The target was an HPF/RaiA family ribosome-associated protein from an Acidobacteriota bacterium.

Target sequence: MRMVIGQSTGWPPGSADLIRTRLEFALGRFAGRVRSLRVSCTDVNGARGGVDKRCLISIRLTRSHRVIVIDDVDADHAIAIDRAAHRAARAVARAVEWEHDWRVTPR

Starting binder sequence: QEEEEERLERRYRRLAEGLRRFYAEVFGEPIDRAILAEMMFMIEPDMTEEETFQVLAIFFPRDHGERLRELIRRVFEEAERQ

The predicted pose of the binder on its target:
Amino acid sequence: MRMVIGQSTGWPPGSADLIRTRLEFALGRFAGRVRSLRVSCTDVNGARGGVDKRCLISIRLTRSHRVIVIDDVDADHAIAIDRAAHRAARAVARAVEWEHDWRVTPR
Amino acid sequence: QEEEEERLERRYRRLAEGLRRFYAEVFGEPIDRAILAEMMFMIEPDMTEEETFQVLAIFFPRDHGERLRELIRRVFEEAERQ
């Protein structure tokens, strides 16, 4: 599964490894359906005045020109990553089920 | 091969310049270099116009979507001719 991760210098060391690990666990069963992943990790201004961590994931699917985009923000980088990965897996699952149902079993 | 790489590079350069102008029009201020770099980082060389739009739309208000599509279409067309 092809994955490219770009992160700003404000993210903790090891964040890229954490992102890769979480996305591999979350999307591994869909590896044949994911053309590529790109992950952007940035800092944004927090609603309460601090710095929030933004995890932006784009997922290109195979056999279609669909791109799934997940945008998750949290003060805690690990929470943003975990939640984004979970949301990505759910979105891919729904997209794969739609493609399967359309082609094989009409609803 | 080398012609395709040059075409893709022209498309990237034109897209970056177009996004800089569009951002300034939409938000009334110059785009931060880091924000533009993030936008361009999210674009892959083999993306279609539609895939490019789906990625870039996240960065702009929804009511500017048609203008964003037009920008992307123009960039793809111009890179093809140059």
């Amino acid at each position: 599964m092809r994955m490219v991760i770009g992160q700003s210098t404000g993210w903790p060391p090891g964040s890229a490894d954490l992102i890769r690990t979480r996305l591999e666990f979350a999307l591994g069963r869909f590896a044949g359906r994911v053309r590529s992943l790109r992950v952007s990790c940035t800092d944004v201004n927090g609603a309460r005045g601090g710095v929030d961590k933004r995890c932006l994931i784009s997922i290109r699917l195979t056999r279609s020109h669909r791109v799934i985009v997940i945008d998750d923000v949290d003060a805690d980088h690990a929470i943003a990553i975990d939640r984004a990965a979970h949301r990505a897996a759910r979105a891919v699952a729904r997209a794969v089920e739609w493609e399967h149902d359309w082609r094989v079993t009409p609803r | 091969q080398e012609e395709e790489e040059e075409r893709l590079e022209r498309r990237y350069r034109r897209l970056a310049e177009g996004l800089r102008r569009f951002y300034a029009e939409v938000f009334g201020e110059p785009i931060d270099r880091a924000i533009l770099a993030e936008m361009m980082f999210m674009i892959e060389p083999d993306m279609t116009e539609e895939e490019t739009f789906q990625v870039l739309a996240i960065f702009f208000p929804r009511d500017h979507g048609e203008r964003l599509r037009e920008l992307i279409r123009r960039v793809f067309e111009e890179a093809e001719r140059q």

All structures and outcomes described here were computed, and none was measured in an experiment.

The first variant carried p.Met42Leu in helix 2 of the binder, where methionine had rested against the target's Arg38, Leu56 and Ser58. Computed binding was essentially unchanged, and the starting binder remained the best design so far. Leucine reached only Leu56, which the binder's Ile58 and Phe59 no longer touched. A new salt bridge from binder Glu44 to target Arg38 may have offset those losses.

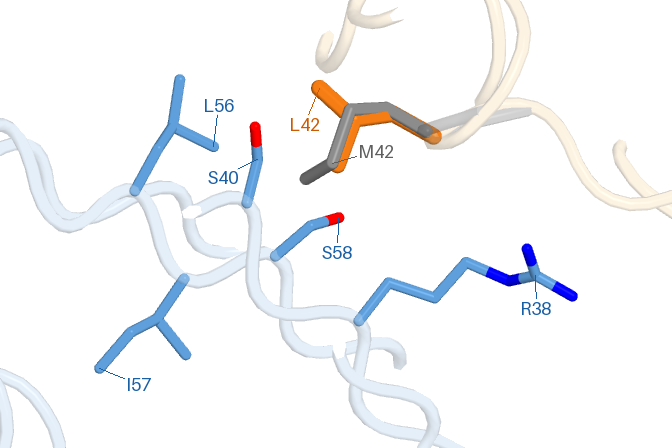
Binder mutation p.Met42Leu near target Arg38, Leu56 and Ser58, with the old side chain gray, the new one orange and target residues blue. The close-ups each come from a single predicted structure, whose polar contacts are dashed; some don't hold up in repeat predictions, and the text doesn't count them.

In the same helix, p.Glu38Lys replaced a glutamate that lay against target Ser40 and hydrogen-bonded to it. Computed binding went down sharply. Lysine touched target Thr42 instead, and binder Phe41 lost its packing against target Arg38. Besides costing the hydrogen bond, the mutation probably put an unwelcome positive charge near target Arg54.

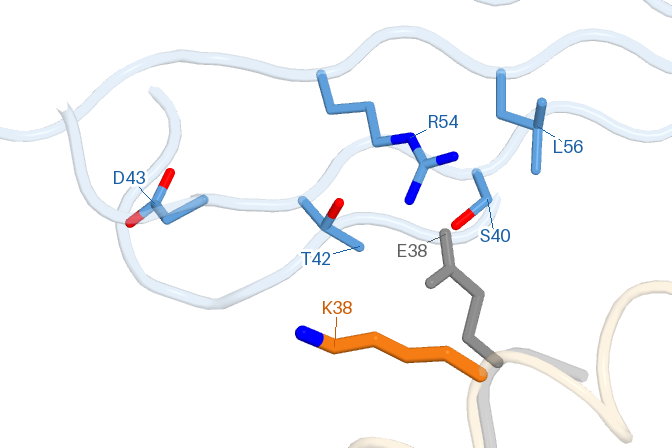
p.Glu38Lys beside target Ser40, Thr42 and Arg54.

Next, p.Met42Trp was paired with p.Ile58Tyr in helix 3, where isoleucine had touched target Leu56, Val69 and Asp71. This was a far poorer predicted binder. Tryptophan spread across more of the target's strands, and tyrosine added hydrogen bonds to target Arg54 and Asp71, while binder Phe59 lost target Leu56 and binder Glu38 stopped packing against Ser40. These contacts did not readily explain so large a drop, though the rings may have crowded the interface.

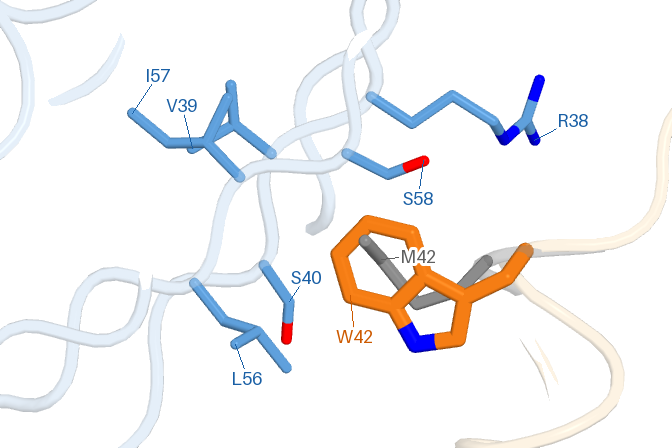
p.Met42Trp among target Arg38, Val39, Ser40, Leu56, Ile57 and Ser58.

With p.Glu38Asp, the binder's acidic partner for target Ser40 became a carbon shorter. The predicted effect was negative. Aspartate kept the hydrogen bond but no longer packed against the serine, suggesting that reach mattered here as well as charge.

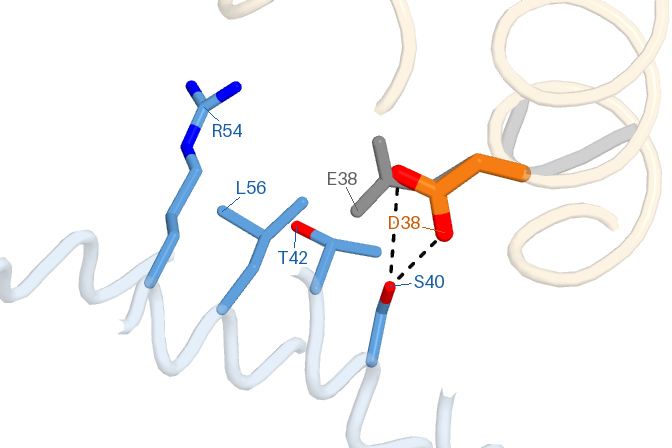
p.Glu38Asp near target Ser40, Thr42 and Arg54.

The mutation p.Phe41Asn removed a helix 2 ring that covered target Val4, Ile5, Gly6, Arg38 and Ser40, at a position whose backbone hydrogen-bonded to Arg38. The modelled interaction got much weaker, and the binder could not be placed reliably. A small polar amide was probably no substitute for a broad hydrophobic face on this patch.

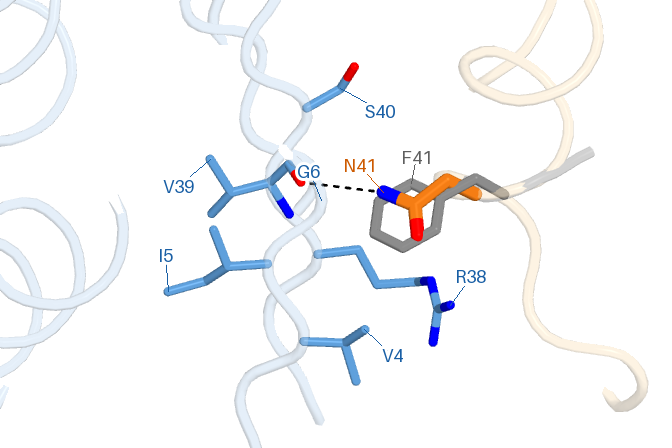
p.Phe41Asn with target Val4, Ile5, Gly6, Arg38 and Ser40.

The same ring was exchanged in p.Phe41Leu, together with p.Val55Leu at a helix 3 valine that touched target Val67. Computed binding fell steeply, leaving the binding geometry uncertain. Both positions stayed hydrophobic, so shape may have mattered, but the two effects could not be separated.

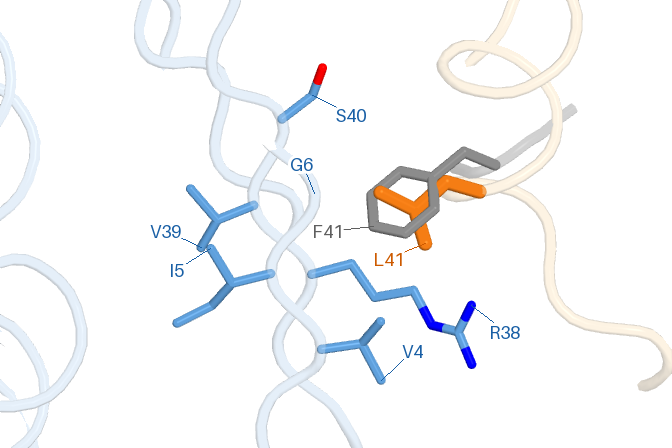
p.Phe41Leu with target Val4, Ile5, Gly6, Arg38 and Ser40.

Another variant combined p.Glu51Ser and p.Ile58Trp in helix 3. Glutamate had formed a salt bridge with target Arg60 and lain against His65 and Val67, while isoleucine had met target Leu56, Val69 and Asp71. The predicted effect was strongly negative, and no dependable complex emerged. The lost charge, the added bulk or both could have been responsible.

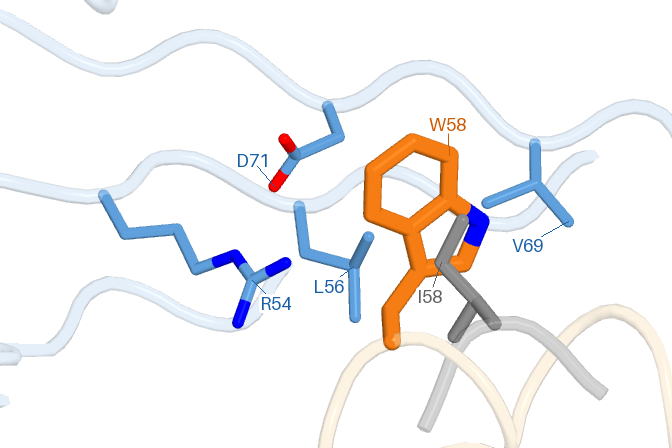
p.Ile58Trp near target Arg54, Leu56, Val69 and Asp71.

The pair p.Met42Asn and p.Glu44Asn changed the methionine lying over target Leu56 and a nearby loop glutamate. That glutamate had made salt bridges to target Arg2 and Arg60, hydrogen-bonded to Ser36 and leaned on Arg38. The variant was a much poorer predicted binder, with no trustworthy placement. Short neutral amides presumably supplied neither the packing nor the charge of the originals.

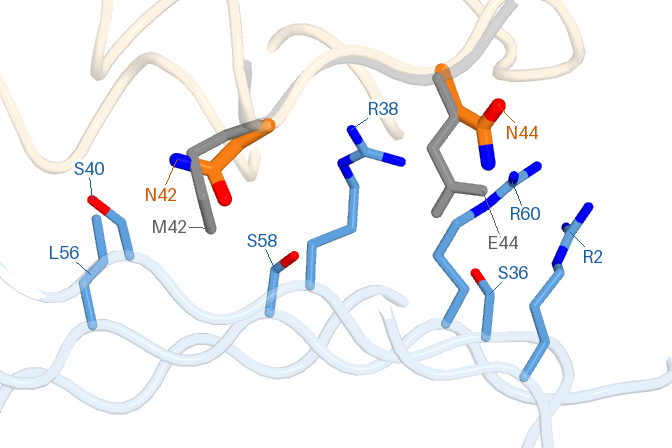
p.Met42Asn and p.Glu44Asn laid onto the earlier design's pose, near target Arg2, Ser36, Arg38, Leu56 and Arg60.

On its own, p.Glu51Asp shortened the binder acid that paired with target Arg60 and touched His65 and Val67. Computed binding went down heavily. Aspartate lay against target Arg66 and Val67 without the salt bridge, apparently too short to reach Arg60. Binder Thr48 also lost target His65, and binder Gln54 lost its hydrogen bond to the backbone of target Val67.

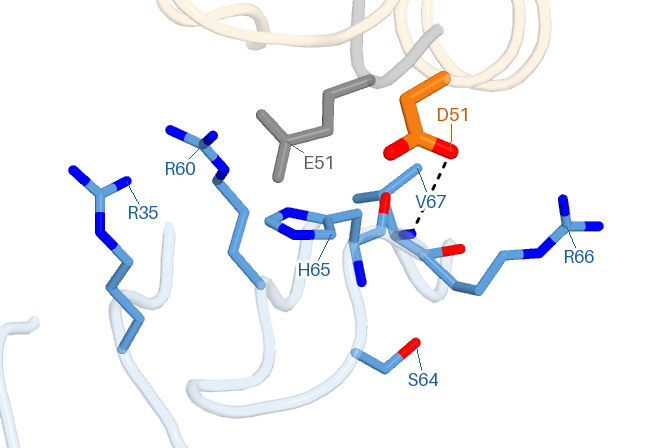
p.Glu51Asp beside target Arg60, His65, Arg66 and Val67.

With p.Met42His, an imidazole ring took the methionine's place over target Arg38, Leu56 and Ser58. The modelled interaction got stronger, and this became the best design so far, the basis for subsequent variants. Histidine kept those contacts, added target Val39 and Ser40, and hydrogen-bonded to both serines, although binder Ile58 lost target Leu56. A compact ring able to donate and accept hydrogen bonds seemed to suit this partly polar surface, where leucine had offered only packing.

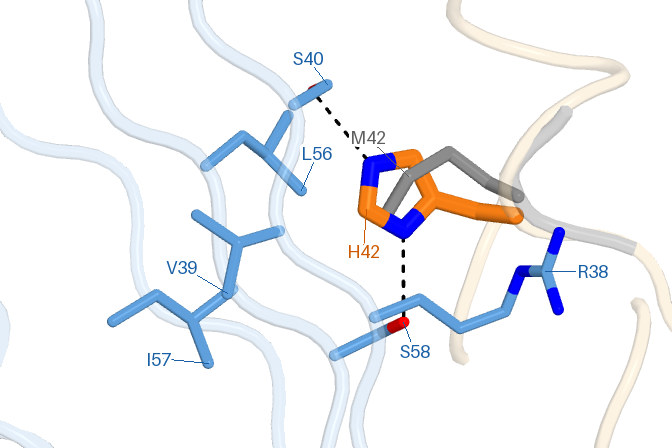
p.Met42His among target Arg38, Val39, Ser40, Leu56 and Ser58.

The mutation p.Glu44Lys reversed the charge of the loop residue engaging target Arg2, Ser36, Arg38 and Arg60. Its predicted effect was severely negative, and the binder's position became uncertain. Repulsion between lysine and the surrounding arginines was the likely cause.

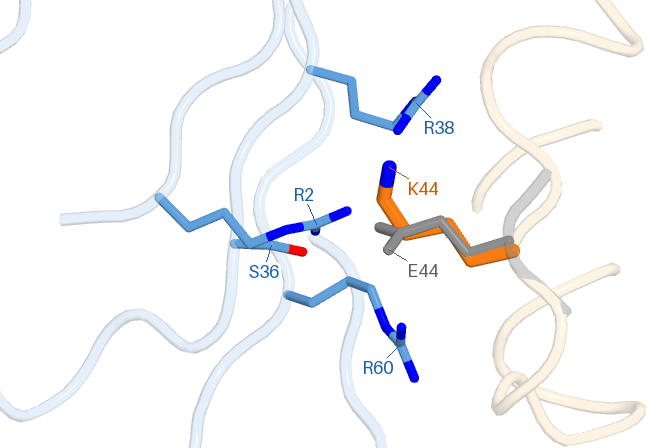
p.Glu44Lys laid onto the earlier design's pose, near target Arg2, Ser36, Arg38 and Arg60.

Together, p.Asp46Trp in the same loop and p.Glu51His replaced two binder acids that formed salt bridges with target Arg60. Computed binding dropped sharply, with no credible arrangement of the complex. Stripping negative charge from around the arginine was a plausible cause, though the new rings might also have fitted badly.

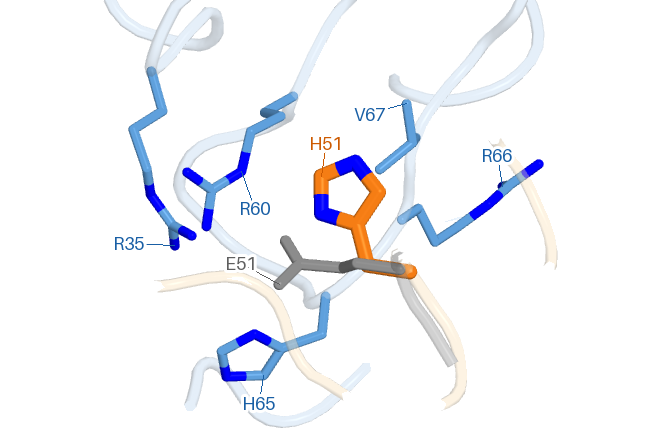
p.Glu51His laid onto the earlier design's pose, near target Arg60, His65 and Val67.

Then p.Glu44Tyr and p.Glu51Gln neutralized a different pair of Arg60's salt-bridge partners. The modelled interaction got far weaker. Tyrosine lay against target Arg38 and Arg60, and glutamine hydrogen-bonded to the backbone of target His65, but the salt bridges at both positions were gone, as was binder Gln54's hydrogen bond. Neutral contacts apparently could not replace the charge pairing.

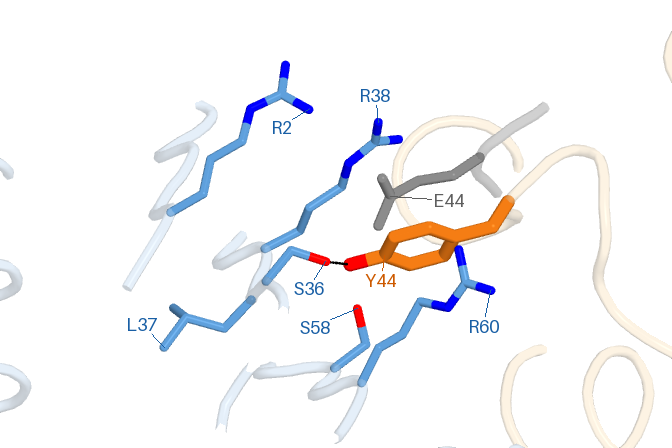
p.Glu44Tyr near target Arg2, Ser36, Arg38 and Arg60.

In p.Asp46Gly with p.Gln54Tyr, the residues replaced were the loop aspartate paired with target Arg60 and the helix 3 glutamine bonded to target Val67's backbone. The result was a poorer predicted binder. Glycine only grazed Arg60, tyrosine rested on target Arg66 and Val67 without the hydrogen bond, and binder Thr48 lost target His65. Any of these losses could have contributed.

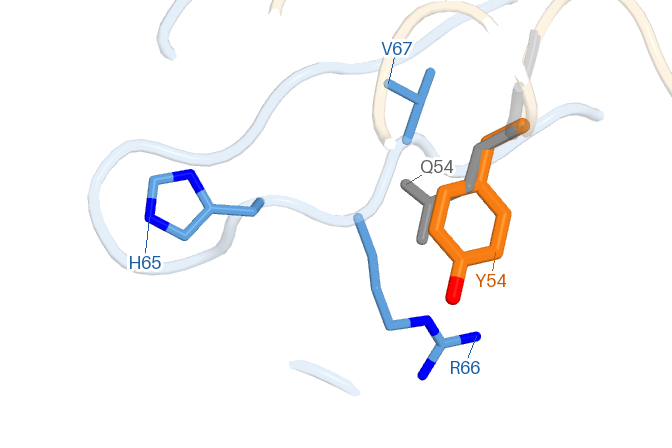
p.Gln54Tyr beside target His65, Arg66 and Val67.

The mutations p.Glu5Arg in helix 1 and p.Glu66Arg in helix 4 changed binder glutamates that had no lasting contact with the target. Computed binding went up, and both were carried forward in the new best design so far. Neither arginine touched the target consistently, so the contacts did not explain the gain. An effect on the binder's own fold or charge balance was possible, from either mutation or both.

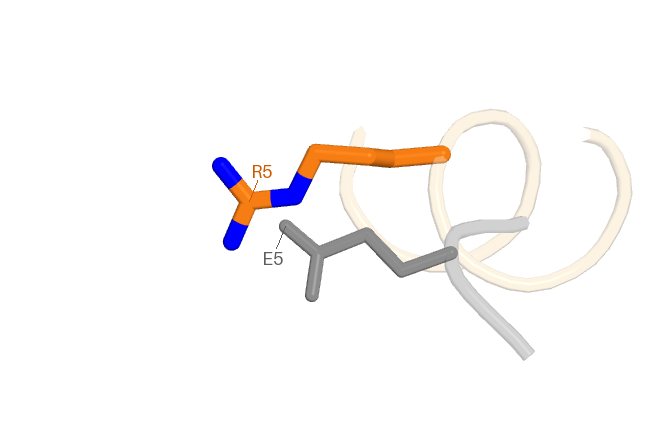
p.Glu5Arg, with no target residue close enough to be drawn.

Next came p.Arg11Thr, at a helix 1 position without steady target contact, and p.Val55Ile, at the valine touching target Val67. The predicted effect was negative. Threonine stayed clear of the target, while isoleucine kept Val67 and also reached target Ser58. The contacts gave no clear reason; isoleucine might have fitted less well, or threonine might have destabilized its helix.

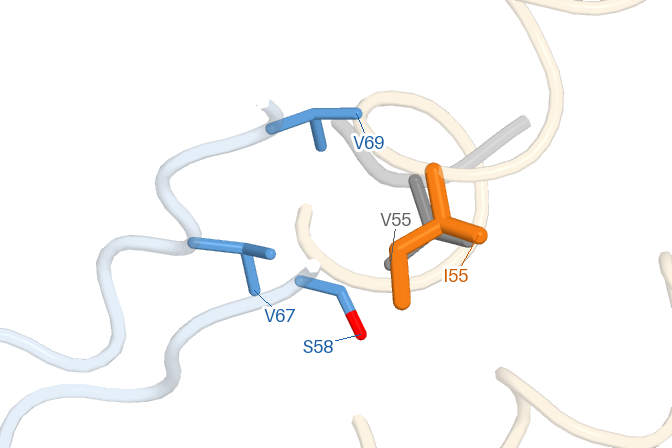
p.Val55Ile near target Ser58, Val67 and Val69.

Combining p.Asp46Gly and p.Glu51Asp again altered two salt-bridge partners of target Arg60. The modelled interaction weakened greatly. Glycine made no stable contact and aspartate touched only target Val67, while binder Met47 lost Arg60 and binder Gln54 lost its hydrogen bond. Since p.Glu51Asp had been very costly alone, it may have accounted for much of the drop.

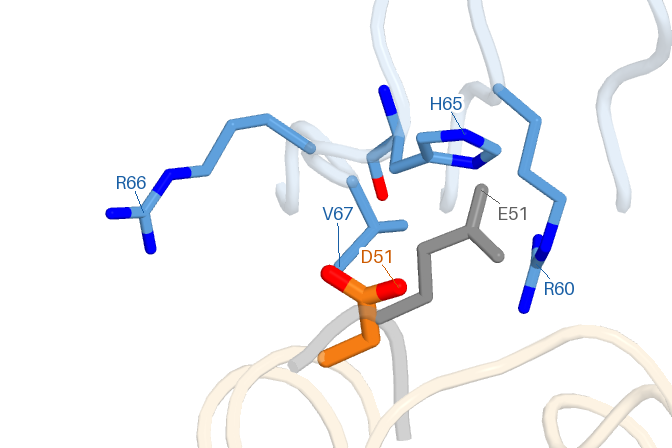
p.Glu51Asp with target Arg60, His65, Arg66 and Val67.

The single mutation p.Val55Gly removed the binder side chain resting on target Val67. Computed binding went down. Glycine scarcely brushed target Val67 and Val69, probably leaving a hydrophobic gap and loosening helix 3, and a new backbone hydrogen bond between binder Asp46 and target Arg60 did not make up for it.

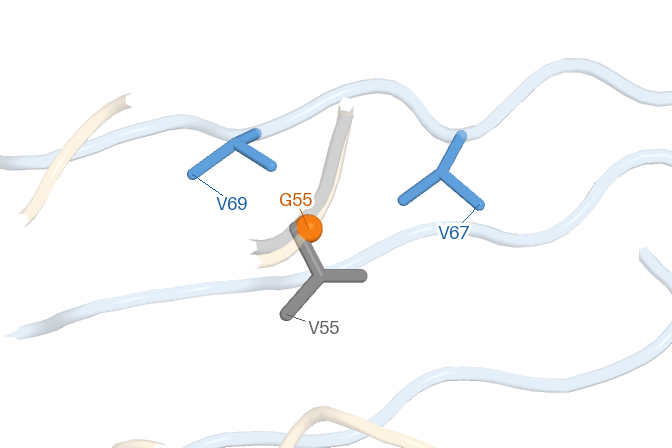
p.Val55Gly opposite target Val67 and Val69.

At the same contact with target Val67, p.Val55His introduced a larger, polar ring. This was a much poorer predicted binder. Histidine made only fleeting contact with target Leu56, Ser58, Val67 and Val69, suggesting that it could not settle into a mostly hydrophobic site suited to valine.

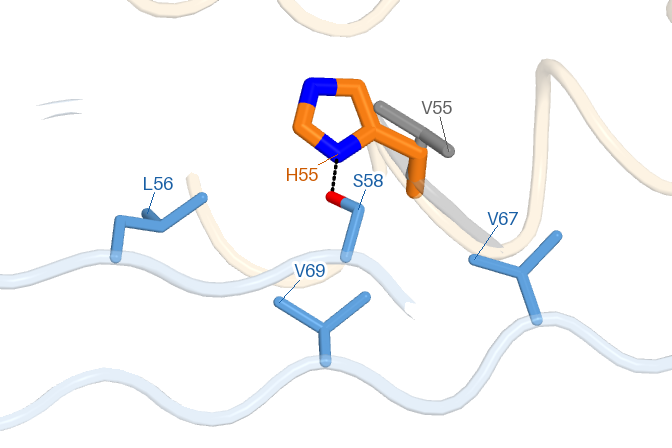
p.Val55His among target Leu56, Ser58, Val67 and Val69.

The best design overall carried p.Met42His, p.Glu5Arg and p.Glu66Arg. It was a far better predicted binder than the starting design, with a confidently modelled interface.

Final binder sequence: QEEERERLERRYRRLAEGLRRFYAEVFGEPIDRAILAEMMFHIEPDMTEEETFQVLAIFFPRDHGRRLRELIRRVFEEAERQ

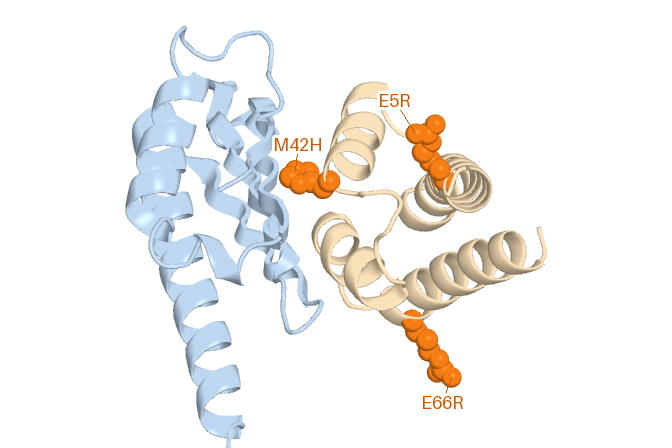
The final complex, with the target pale blue, the binder pale orange and the side chains that differ from the start as orange spheres.

Against this target, the predictions favored a binder that covered the exposed strands and surrounded target Arg60 with acids. In helix 2, they favored Phe41 over the target's Val4, Gly6 and Arg38, and His42 hydrogen-bonded to target Ser40 and Ser58. Binder position 38 did best with glutamate, which met Ser40 and, in the final design, formed a salt bridge with target Arg54. Binder Glu44, Asp46 and Glu51 paired with Arg60, and position 51 needed glutamate's full length; Asp46 was never changed alone, so its importance was less certain.

Along helix 3, the preferred design had a small hydrophobic Val55 on target Val67, Gln54 bonded to that residue's backbone, Ile58 on target Val69 and Asp71, and Phe59 on target Leu56. The predictions argued against lysine at binder positions 38 and 44, shortened acids at 38 and 51, a small polar residue at 41, and glycine or histidine at 55. Large aromatics at 42 and 58 also fared badly, though only in combinations, and extra contacts alone were no guarantee of stronger predicted binding.